Sequence variation and predicted interface of a nanobody against a Streptomyces WYL domain-containing protein

Target, WYL domain-containing protein from unclassified Streptomyces (possibly one domain of it): MIRTLRTARRSLRAALAAGRHMVSAAISAHHRLLVRLLAAADTGAVVRIRYQDQHGTVSVRDISPHTLRPTNAGDITVRAFDWRDGEDTTFRTDRIQLAA
Starting binder, a nanobody (VHH) of 126 residues: EVQLLESGGGLVQAGDSLRLSCAASGRTSSTYRMGWFRQAPGKEREFVAAIKLRRGRTYYADSVKGRFTISRDNAKNTVYLQMNSLKPEDTAIYYCAADTGNYPDGDYYEELYDYWGQGTQVTVSS

Backbone model:
């Protein structure tokens, strides 16, 4: 867990350090999401998310994150227990928004 | 690791039906989802259908909805693709794929699937 968290945090820091020049609110929101997910994996906290699938359909889920890792395509995913469906599920973090 | 073996491809006429099978072997207990992709000559491989193995929930590409049905037999570690009302446009190599990540229902990008079969040719003549 700690190696995965450190890897994801290094990737985030590298993106920030590589010359943020036209930072949008969406990029900042994604970075805050990754930090939130990493913290939740570390503490065992539950995170409520809105997840938009490939078709644009949005679902709300409570998740308990375990690990973050890159995909073969370079996207960052989070493996988490999905309390809605009662099973471990992998989510693309670029499709997650934090929910109230 | 998981091995996938497709069967059931062939040459048929437009309007015919065909059933594909994909038998999974190896460490199948870690497989959450199986599906079918297809690749026509000169085109990118595209999603056809998928099924979640535990609960049986199914997903279809718009181009095949109402004509194709995916199903499973968990005792045999096998999924099936029943293809009805076949059209020449369905001509392709059909690949079986297996997903160990258990992605949400509507996420079916091909890079999410960890294991792939060799493919079986389906040819639909007019």
């Amino acid at each position: 867990m700690i190696r995965t968290l450190r890897t994801a945090r290094r990737s985030l820091r590298a993106a920030l350090a590589a010359g943020r020049h036209m930072v949008s609110a969406a990029i900042s929101a994604h970075h805050r999401l990754l930090v939130r997910l990493l913290a939740a994996a570390d503490t065992g906290a539950v995170v409520r998310i809105r997840y938009q699938d490939q078709h644009g359909t949005v679902s709300v889920r409570d998740i308990s994150p375990h690990t973050l890792r890159p995909t073969n395509a370079g996207d960052i995913t989070v493996r988490a227990f999905d309390w809605r469906d009662g099973e471990d599920t992998t989510f693309r973090t670029d499709r997650i928004q934090l929910a109230a | 690791e998981v091995q996938l073996l497709e069967s059931g491809g062939g040459l048929v006429q437009a309007g015919d039906s065909l059933r594909l099978s994909c038998a999974a072997s190896g460490r199948t207990s870690s497989t959450y989802r199986m599906g079918w992709f297809r690749q026509a000559p000169g085109k990118e491989r595209e999603f056809v259908a998928a099924i979640k193995l535990r609960r049986g929930r199914t997903y279809y590409a718009d181009s095949v909805k109402g004509r194709f049905t995916i199903s499973r037999d968990n005792a045999k570690n096998t999924v099936y693709l029943q293809m009805n009302s076949l059209k020449p446009e369905d001509t392709a190599i059909y690949y079986c794929a297996a997903d160990t990540g258990n992605y949400p229902d509507g996420d079916y990008y091909e890079e999410l699937y960890d294991y792939w079969g060799q493919g079986t040719q389906v040819t639909v003549s007019s």

WYL domains are common in bacterial transcription regulators. The structures and binding outcomes given here all come from computational prediction; none is measured. Residues are numbered sequentially along each chain shown, so binder numbers do not follow an antibody scheme.

The site on the target combines strand residues (Y51, D53, R61, T77, R79, G86 to R92) with loop residues (Q54, H55, R84, D85, R95). It offers an aromatic patch at Y51 and F91, several arginines, and an acidic stretch from D85 to D88. The starting binder meets it mainly through CDR3. There, binder N102 hydrogen-bonds to target E87 and D88, P104 packs on Y51, T89 and F91, and D107 pairs with R95. The backbones of binder G101, Y108 and Y109 also bond to the target. CDR2 contributes little, and its R57 sits near the like-charged R84.

1. The first variant carries Y32K in CDR1, Y59D in CDR2 and G101F in CDR3. In the starting binder, Y32 only grazes target R79, Y59 has no steady contact, and the backbone of G101 hydrogen-bonds to R79 and T90. The binder bearing these mutations is predicted to outperform the starting design by a wide margin, and all three carry forward in the current lead. D59 now hydrogen-bonds to and packs on H55, F101 lies against R79, and K32 touches nothing steadily. The polar partner found by D59 is a likely contributor, although the mutations are not separated. The D107 salt bridge with R95 is lost.

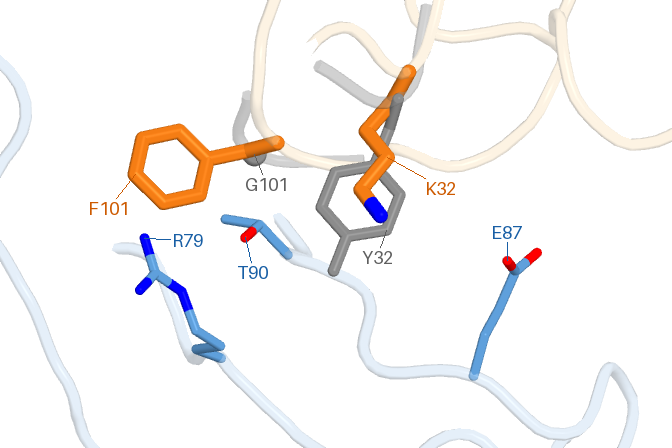
Close-up of G101F and Y32K with target residues R79, E87 and T90; the old side chains are gray, the new ones orange and the target's residues blue. These views use one predicted model apiece and draw its polar contacts as dashes; the text follows the consensus of the predictions, so the two can differ.

2. The next variant combines F101I and P104G, both in CDR3. In the current lead, F101 packs on target R79, while P104 packs on Y51, T89 and F91. Under this variant, interaction with the target is predicted to be strongly disfavoured, and the lead stands. The model does not settle on a reliable placement, so no new contacts can be read. Glycine has no side chain to replace the proline's packing, which may be part of the reason.

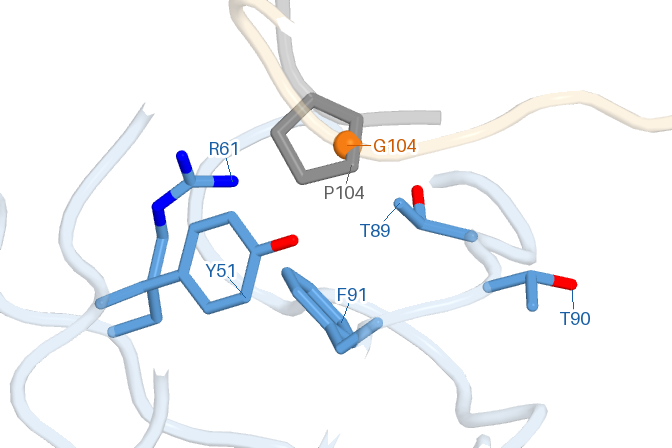
Close-up of P104G with target residues Y51, R61, T89, T90 and F91.

3. This variant carries N102S and Y103R in CDR3. N102 hydrogen-bonds to target E87 and T89 and pairs backbone to backbone with T90; Y103 packs on T90. Per the model, the pair probably lowers affinity for the target greatly, and neither mutation is kept. S102 still hydrogen-bonds to E87, but R103 merely brushes T89 and T90. The binder also shifts: K52 and D99 gain salt bridges with E87 and R79, while D59 loses H55. Arginine lacks the aromatic ring of tyrosine, a plausible cause of the weaker packing at T90.

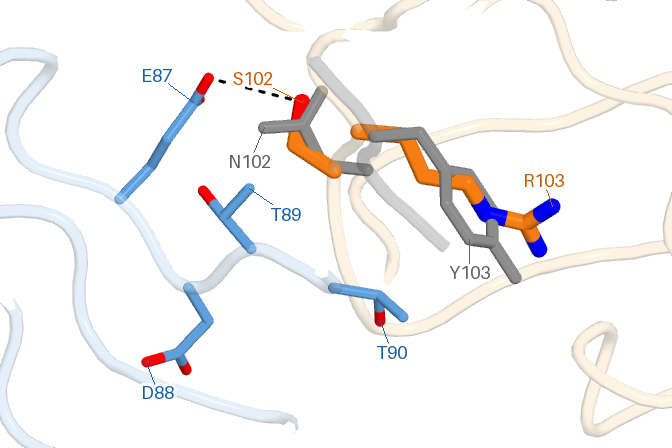
Close-up of N102S and Y103R with target residues E87, D88, T89 and T90.

4. Three neighbouring CDR3 mutations come together here: G106N, Y108F and Y109L. All three original residues bond to target Q54 through their backbones. Y108 also packs on Q54 and H55, and Y109 packs on Q54, R92 and R95 and hydrogen-bonds to R95. The interface with the target is predicted to be far less stable than before, so the lead is unchanged. No dependable arrangement emerges from which to read contacts. The side chain added at position 106 may disturb the backbone contact there, but the variant cannot isolate it.

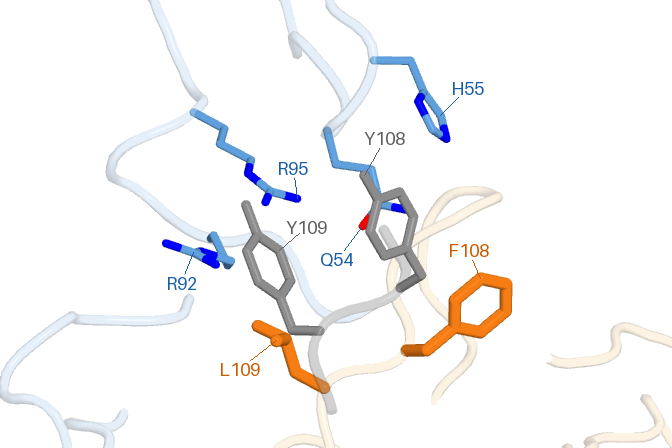
Close-up of Y109L and Y108F with target residues Q54, H55, R92 and R95.

5. F101G and Y109F are tested together in CDR3. F101 packs on target R79; Y109 bonds to Q54 through its backbone, packs on Q54, R92 and R95, and hydrogen-bonds to R95. The two mutations may render the binder more potent at binding the target than the current lead, by a plain predicted margin. Both carry forward, returning position 101 to its starting glycine. The backbone of G101 again hydrogen-bonds to R79 and T90, which likely helps. F109 keeps its backbone bond and its packing on Q54 but gives up both arginines. Elsewhere, R55 packs on D85 and D105 forms a salt bridge with R61.

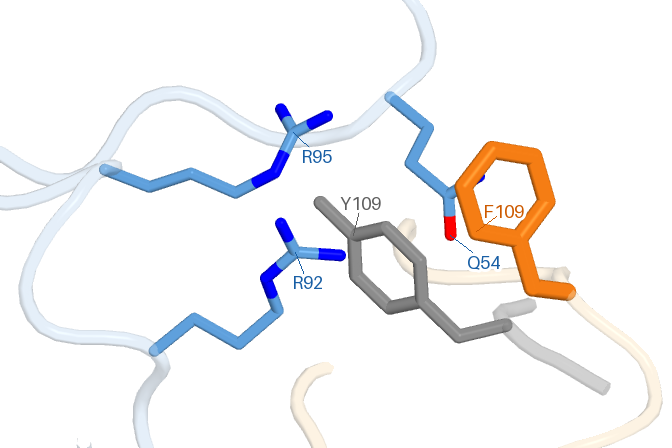
Close-up of Y109F with target residues Q54, R92 and R95.

6. This variant joins R57I and D59L in CDR2 to Y103M in CDR3. R57 forms a salt bridge with target D85 despite lying near R84, D59 hydrogen-bonds to and packs on H55, and Y103 packs on T90. The binder bearing these mutations is predicted to underperform the current lead, which is retained. I57 makes no steady contact, L59 packs on H55 without a hydrogen bond, and M103 only skims T89 and T90. Greasy side chains cannot replace the charged and polar contacts of R57 and D59, a likely reason for the decline.

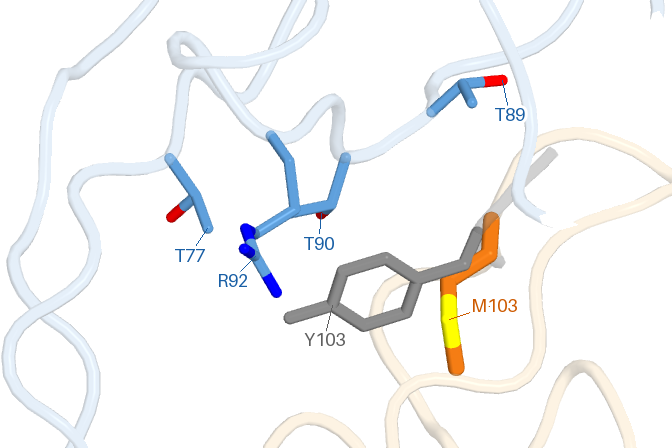
Close-up of Y103M with target residues T77, T89, T90 and R92.

7. D59Y in CDR2 and F109Y in CDR3 restore the tyrosines of the starting binder. D59 hydrogen-bonds to and packs on target H55; F109 bonds to Q54 through its backbone and packs on it. Under this variant, interaction with the target is predicted to be heavily disfavoured, and both mutations are dropped. Y109 recovers its hydrogen bond to R95, yet Y59 scarcely meets H55, and the salt bridges from R57 to D85 and from D105 to R61 disappear. The weakened polar contact at H55 is a plausible contributor.

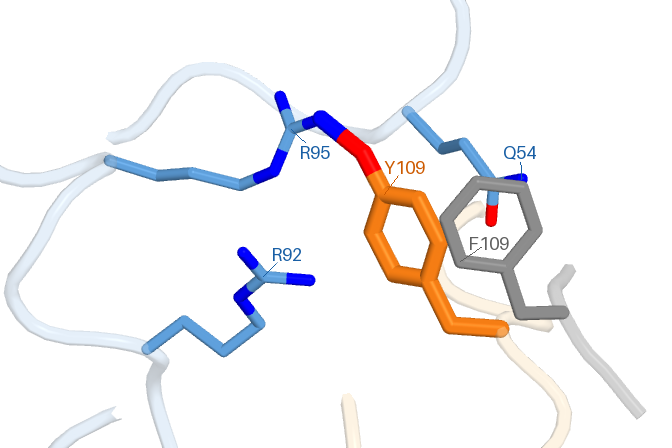
Close-up of F109Y with target residues Q54, R92 and R95.

8. G101N, G106S and D107T alter three CDR3 positions at once. The backbone of G101 bonds to target R79 and T90, and that of G106 to Q54. The side chain of D107 hydrogen-bonds to Y51 and to the backbone of Q54. Per the model, the combination probably lowers affinity for the target by a large amount, and the lead remains as it was. The predicted placement is too uncertain to show what replaces these contacts. Threonine lacks the aspartate's negative charge, which may matter at a site rich in arginine.

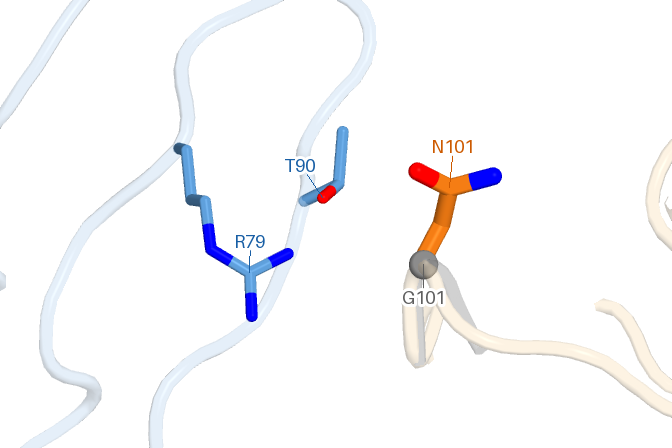
Close-up of G101N with target residues R79 and T90.

9. Here R55G in CDR2 accompanies Y103F and G106V in CDR3. The side chain of R55 hydrogen-bonds to the backbone of target D85 and packs on that residue; Y103 packs on T90, and the backbone of G106 pairs with that of Q54. The interface with the target is predicted to be much less stable than before, and nothing is carried forward. The model gives no trustworthy contacts for the new residues. Losing the whole arginine side chain beside D85 is one likely cost, though its share is unknown.

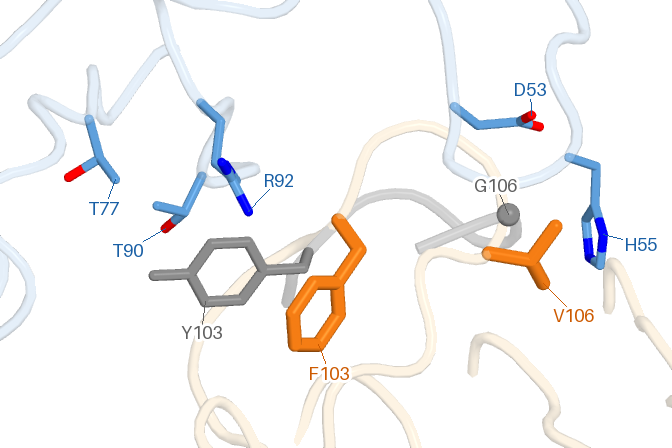
Close-up of G106V and Y103F, laid onto the earlier design's pose, with target residues D53, H55, T77, T90 and R92.

10. This variant carries R57I in CDR2 with Y103G and D107P in CDR3. R57 pairs with target D85, Y103 packs on T90, and D107 packs on Y51 while hydrogen-bonding to it and to the backbone of Q54. These mutations may render the binder far less potent at binding the target than the current lead, which is kept. Their contacts cannot be assigned with confidence. Proline has no polar side chain with which to replace the hydrogen bonds of D107, a probable part of the loss.

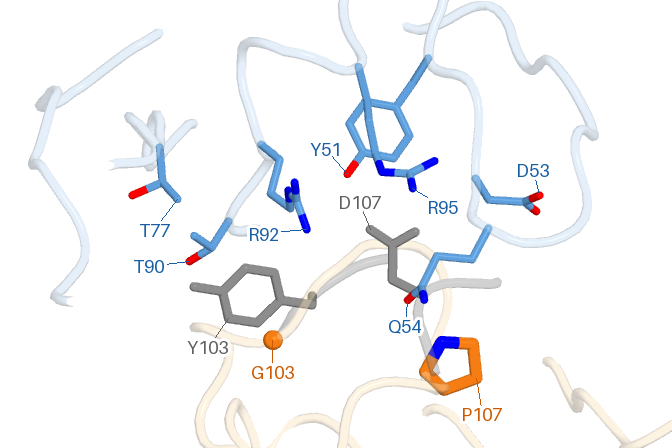
Close-up of Y103G and D107P, laid onto the earlier design's pose, with target residues Y51, D53, Q54, T77, T90, R92 and R95.

11. R55Y in CDR2 is paired with D105N in CDR3. R55 hydrogen-bonds to the backbone of target D85 and packs on D85, while D105 forms salt bridges with R61 and R84. The binder bearing these mutations is predicted to underperform the current lead, and neither is adopted. Y55 makes only light contact with D85, G86 and E87, and N105 has no steady partner. The backbone bond from G101 to R79 is also lost. Asparagine is neutral and cannot form the aspartate's salt bridges, which plausibly accounts for some of the decline.

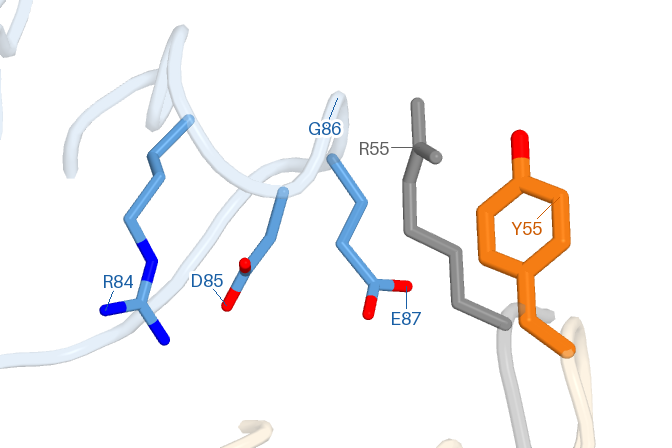
Close-up of R55Y with target residues R84, D85, G86 and E87.

12. R55L and D59Y in CDR2 are combined with P104S in CDR3. R55 hydrogen-bonds to the backbone of target D85 and packs on D85, D59 bonds to and packs on H55, and P104 packs on Y51, T89 and F91. Under this variant, interaction with the target is predicted to be severely disfavoured, so the lead holds. L55 packs on D85 and E87, Y59 keeps both contacts with H55, and S104 gains a hydrogen bond to R61 but loses T89. The D105 salt bridge with R61 also goes. These changes do not fully explain so large a drop.

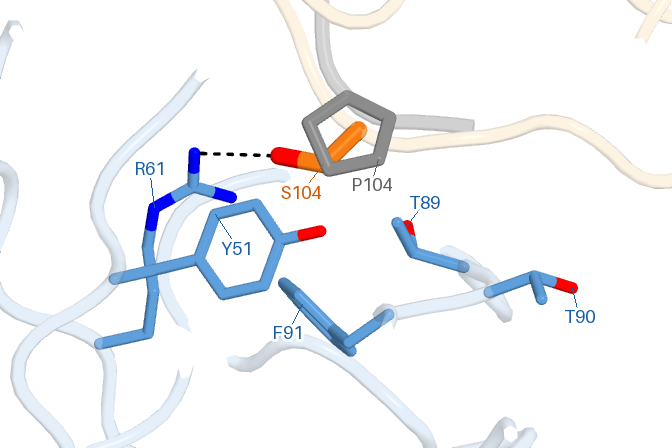
Close-up of P104S with target residues Y51, R61, T89, T90 and F91.

13. The CDR2 mutations R55P and R57K are joined by Y108L in CDR3. R55 hydrogen-bonds to the backbone of target D85, R57 forms a salt bridge with D85, and Y108 bonds to Q54 through its backbone while packing on Q54 and H55. Per the model, this set probably lowers affinity for the target substantially, and the lead is unaltered. No firm arrangement is available for comparison. K57 preserves the positive charge, but P55 does not, so the change at position 55 may contribute.

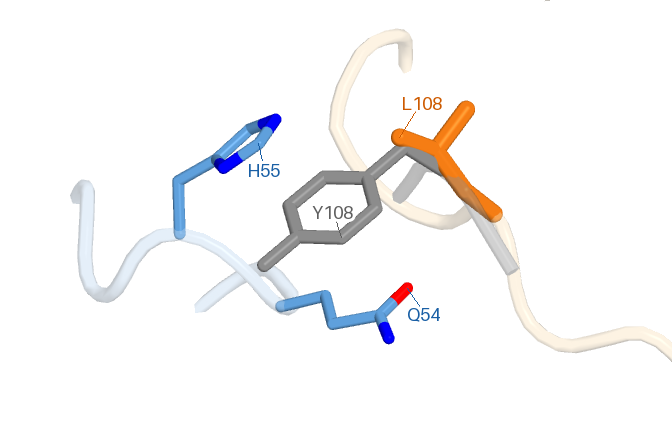
Close-up of Y108L with target residues Q54 and H55.

14. G101R, D107L and Y108I all fall in CDR3. The backbone of G101 bonds to target R79 and T90, D107 hydrogen-bonds to Y51 and the backbone of Q54, and Y108 packs on Q54 and H55. The interface with the target is predicted to be far less stable than before, and the mutations are set aside. The model leaves their new surroundings unresolved. R101 would bring positive charge close to R79, a plausible source of repulsion, but the other two mutations may matter as much.

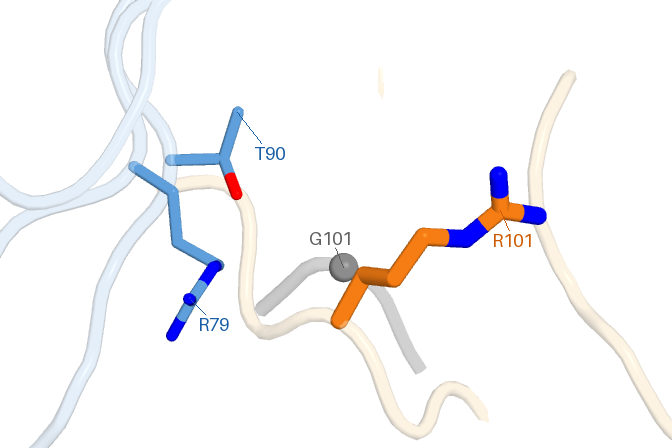
Close-up of G101R with target residues R79 and T90.

15. R57F in CDR2 is tested with Y103E and L112I in CDR3. R57 forms a salt bridge with target D85, Y103 packs on T90, and L112 lightly touches Q54. The three mutations may render the binder far less potent at binding the target than the current lead, which stays in place. Their contacts remain undefined. Phenylalanine has no charge to pair with D85, a likely disadvantage at position 57, though not one this variant isolates.

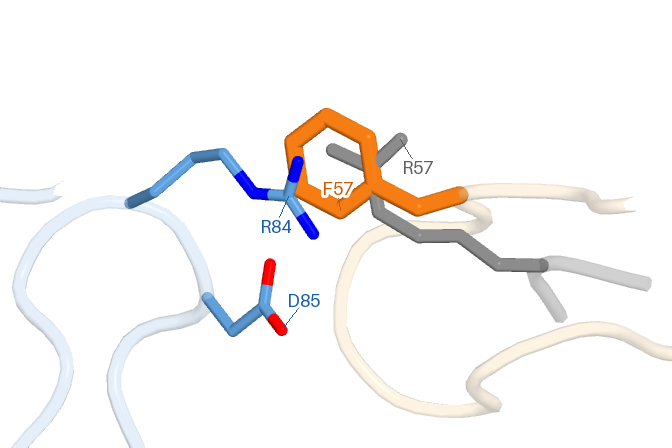
Close-up of R57F with target residues R84 and D85.

16. This variant carries R54F in CDR2 with F109A and L112D in CDR3. R54 grazes target D85, G86 and E87, F109 bonds to Q54 through its backbone and packs on it, and L112 lightly touches Q54. The binder bearing these mutations is predicted to outperform the current lead by a plain margin, and all three are carried forward. F54 packs on E87, A109 keeps the backbone bond, and D112 forms a salt bridge with R92. Y103 now also packs on R92, and D107 regains its salt bridge with R95. The opposite charges of D112 and R92 offer a likely, though unisolated, reason.

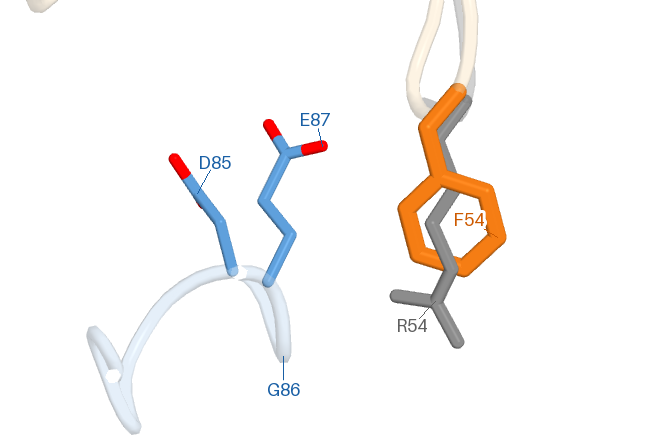
Close-up of R54F with target residues D85, G86 and E87.

The best design overall is this last variant, predicted to be far better than the starting binder. It differs from the start by Y32K, R54F, Y59D, Y109A and L112D.

Final binder: EVQLLESGGGLVQAGDSLRLSCAASGRTSSTKRMGWFRQAPGKEREFVAAIKLFRGRTDYADSVKGRFTISRDNAKNTVYLQMNSLKPEDTAIYYCAADTGNYPDGDYAEEDYDYWGQGTQVTVSS

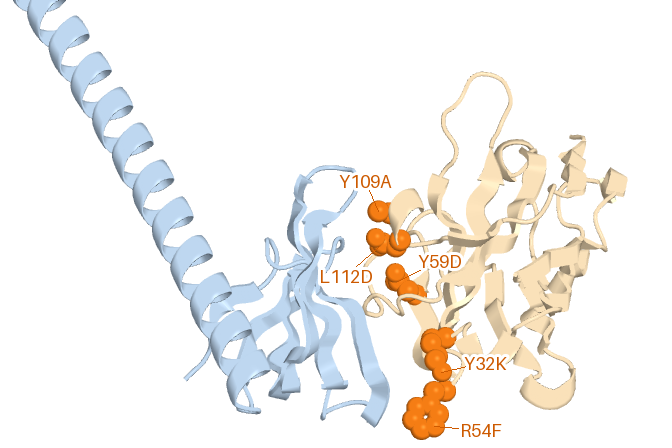
The whole final complex, with the target in pale blue, the binder in pale orange and the side chains that differ from the start as orange spheres.

For this target, the predictions favor a binder whose CDR3 carries the interface and whose CDR2 grips the edge around H55 and D85 to E87. Most variants change several residues, so these lessons describe consistent patterns rather than separate effects.

In CDR3, glycine is favored at positions 101 and 106, where the backbone bonds to the target. F101 appears in one improved combination, but a later improvement restores the glycine. Y103 and P104 supply packing around T90 and the Y51 and F91 patch, and every replacement tried there accompanies a predicted loss. The same holds for D107, whose acidic side chain serves Y51, Q54 and, in the final design, R95. It also holds for Y108 beside H55, where even phenylalanine fails in company. N102 and D105 suit polar and acidic roles respectively, on the evidence of one variant each. Position 109 is more permissive: phenylalanine and alanine both occur in improved designs, so its backbone bond to Q54 seems to matter more than a large side chain. An acid at position 112 suits R92.

In CDR2, arginine is favored at positions 55 and 57 near D85, and aspartate at 59 beside H55. F54 is a promising partner for E87, supported by a single combination. K32 makes no steady contact, so its value is unclear.

The predictions advise against adding side chains at G106, removing the acid at 107, or placing neutral residues at 55 and 57. Gaining a new contact is not enough by itself, since several variants do so and are still predicted to bind less well.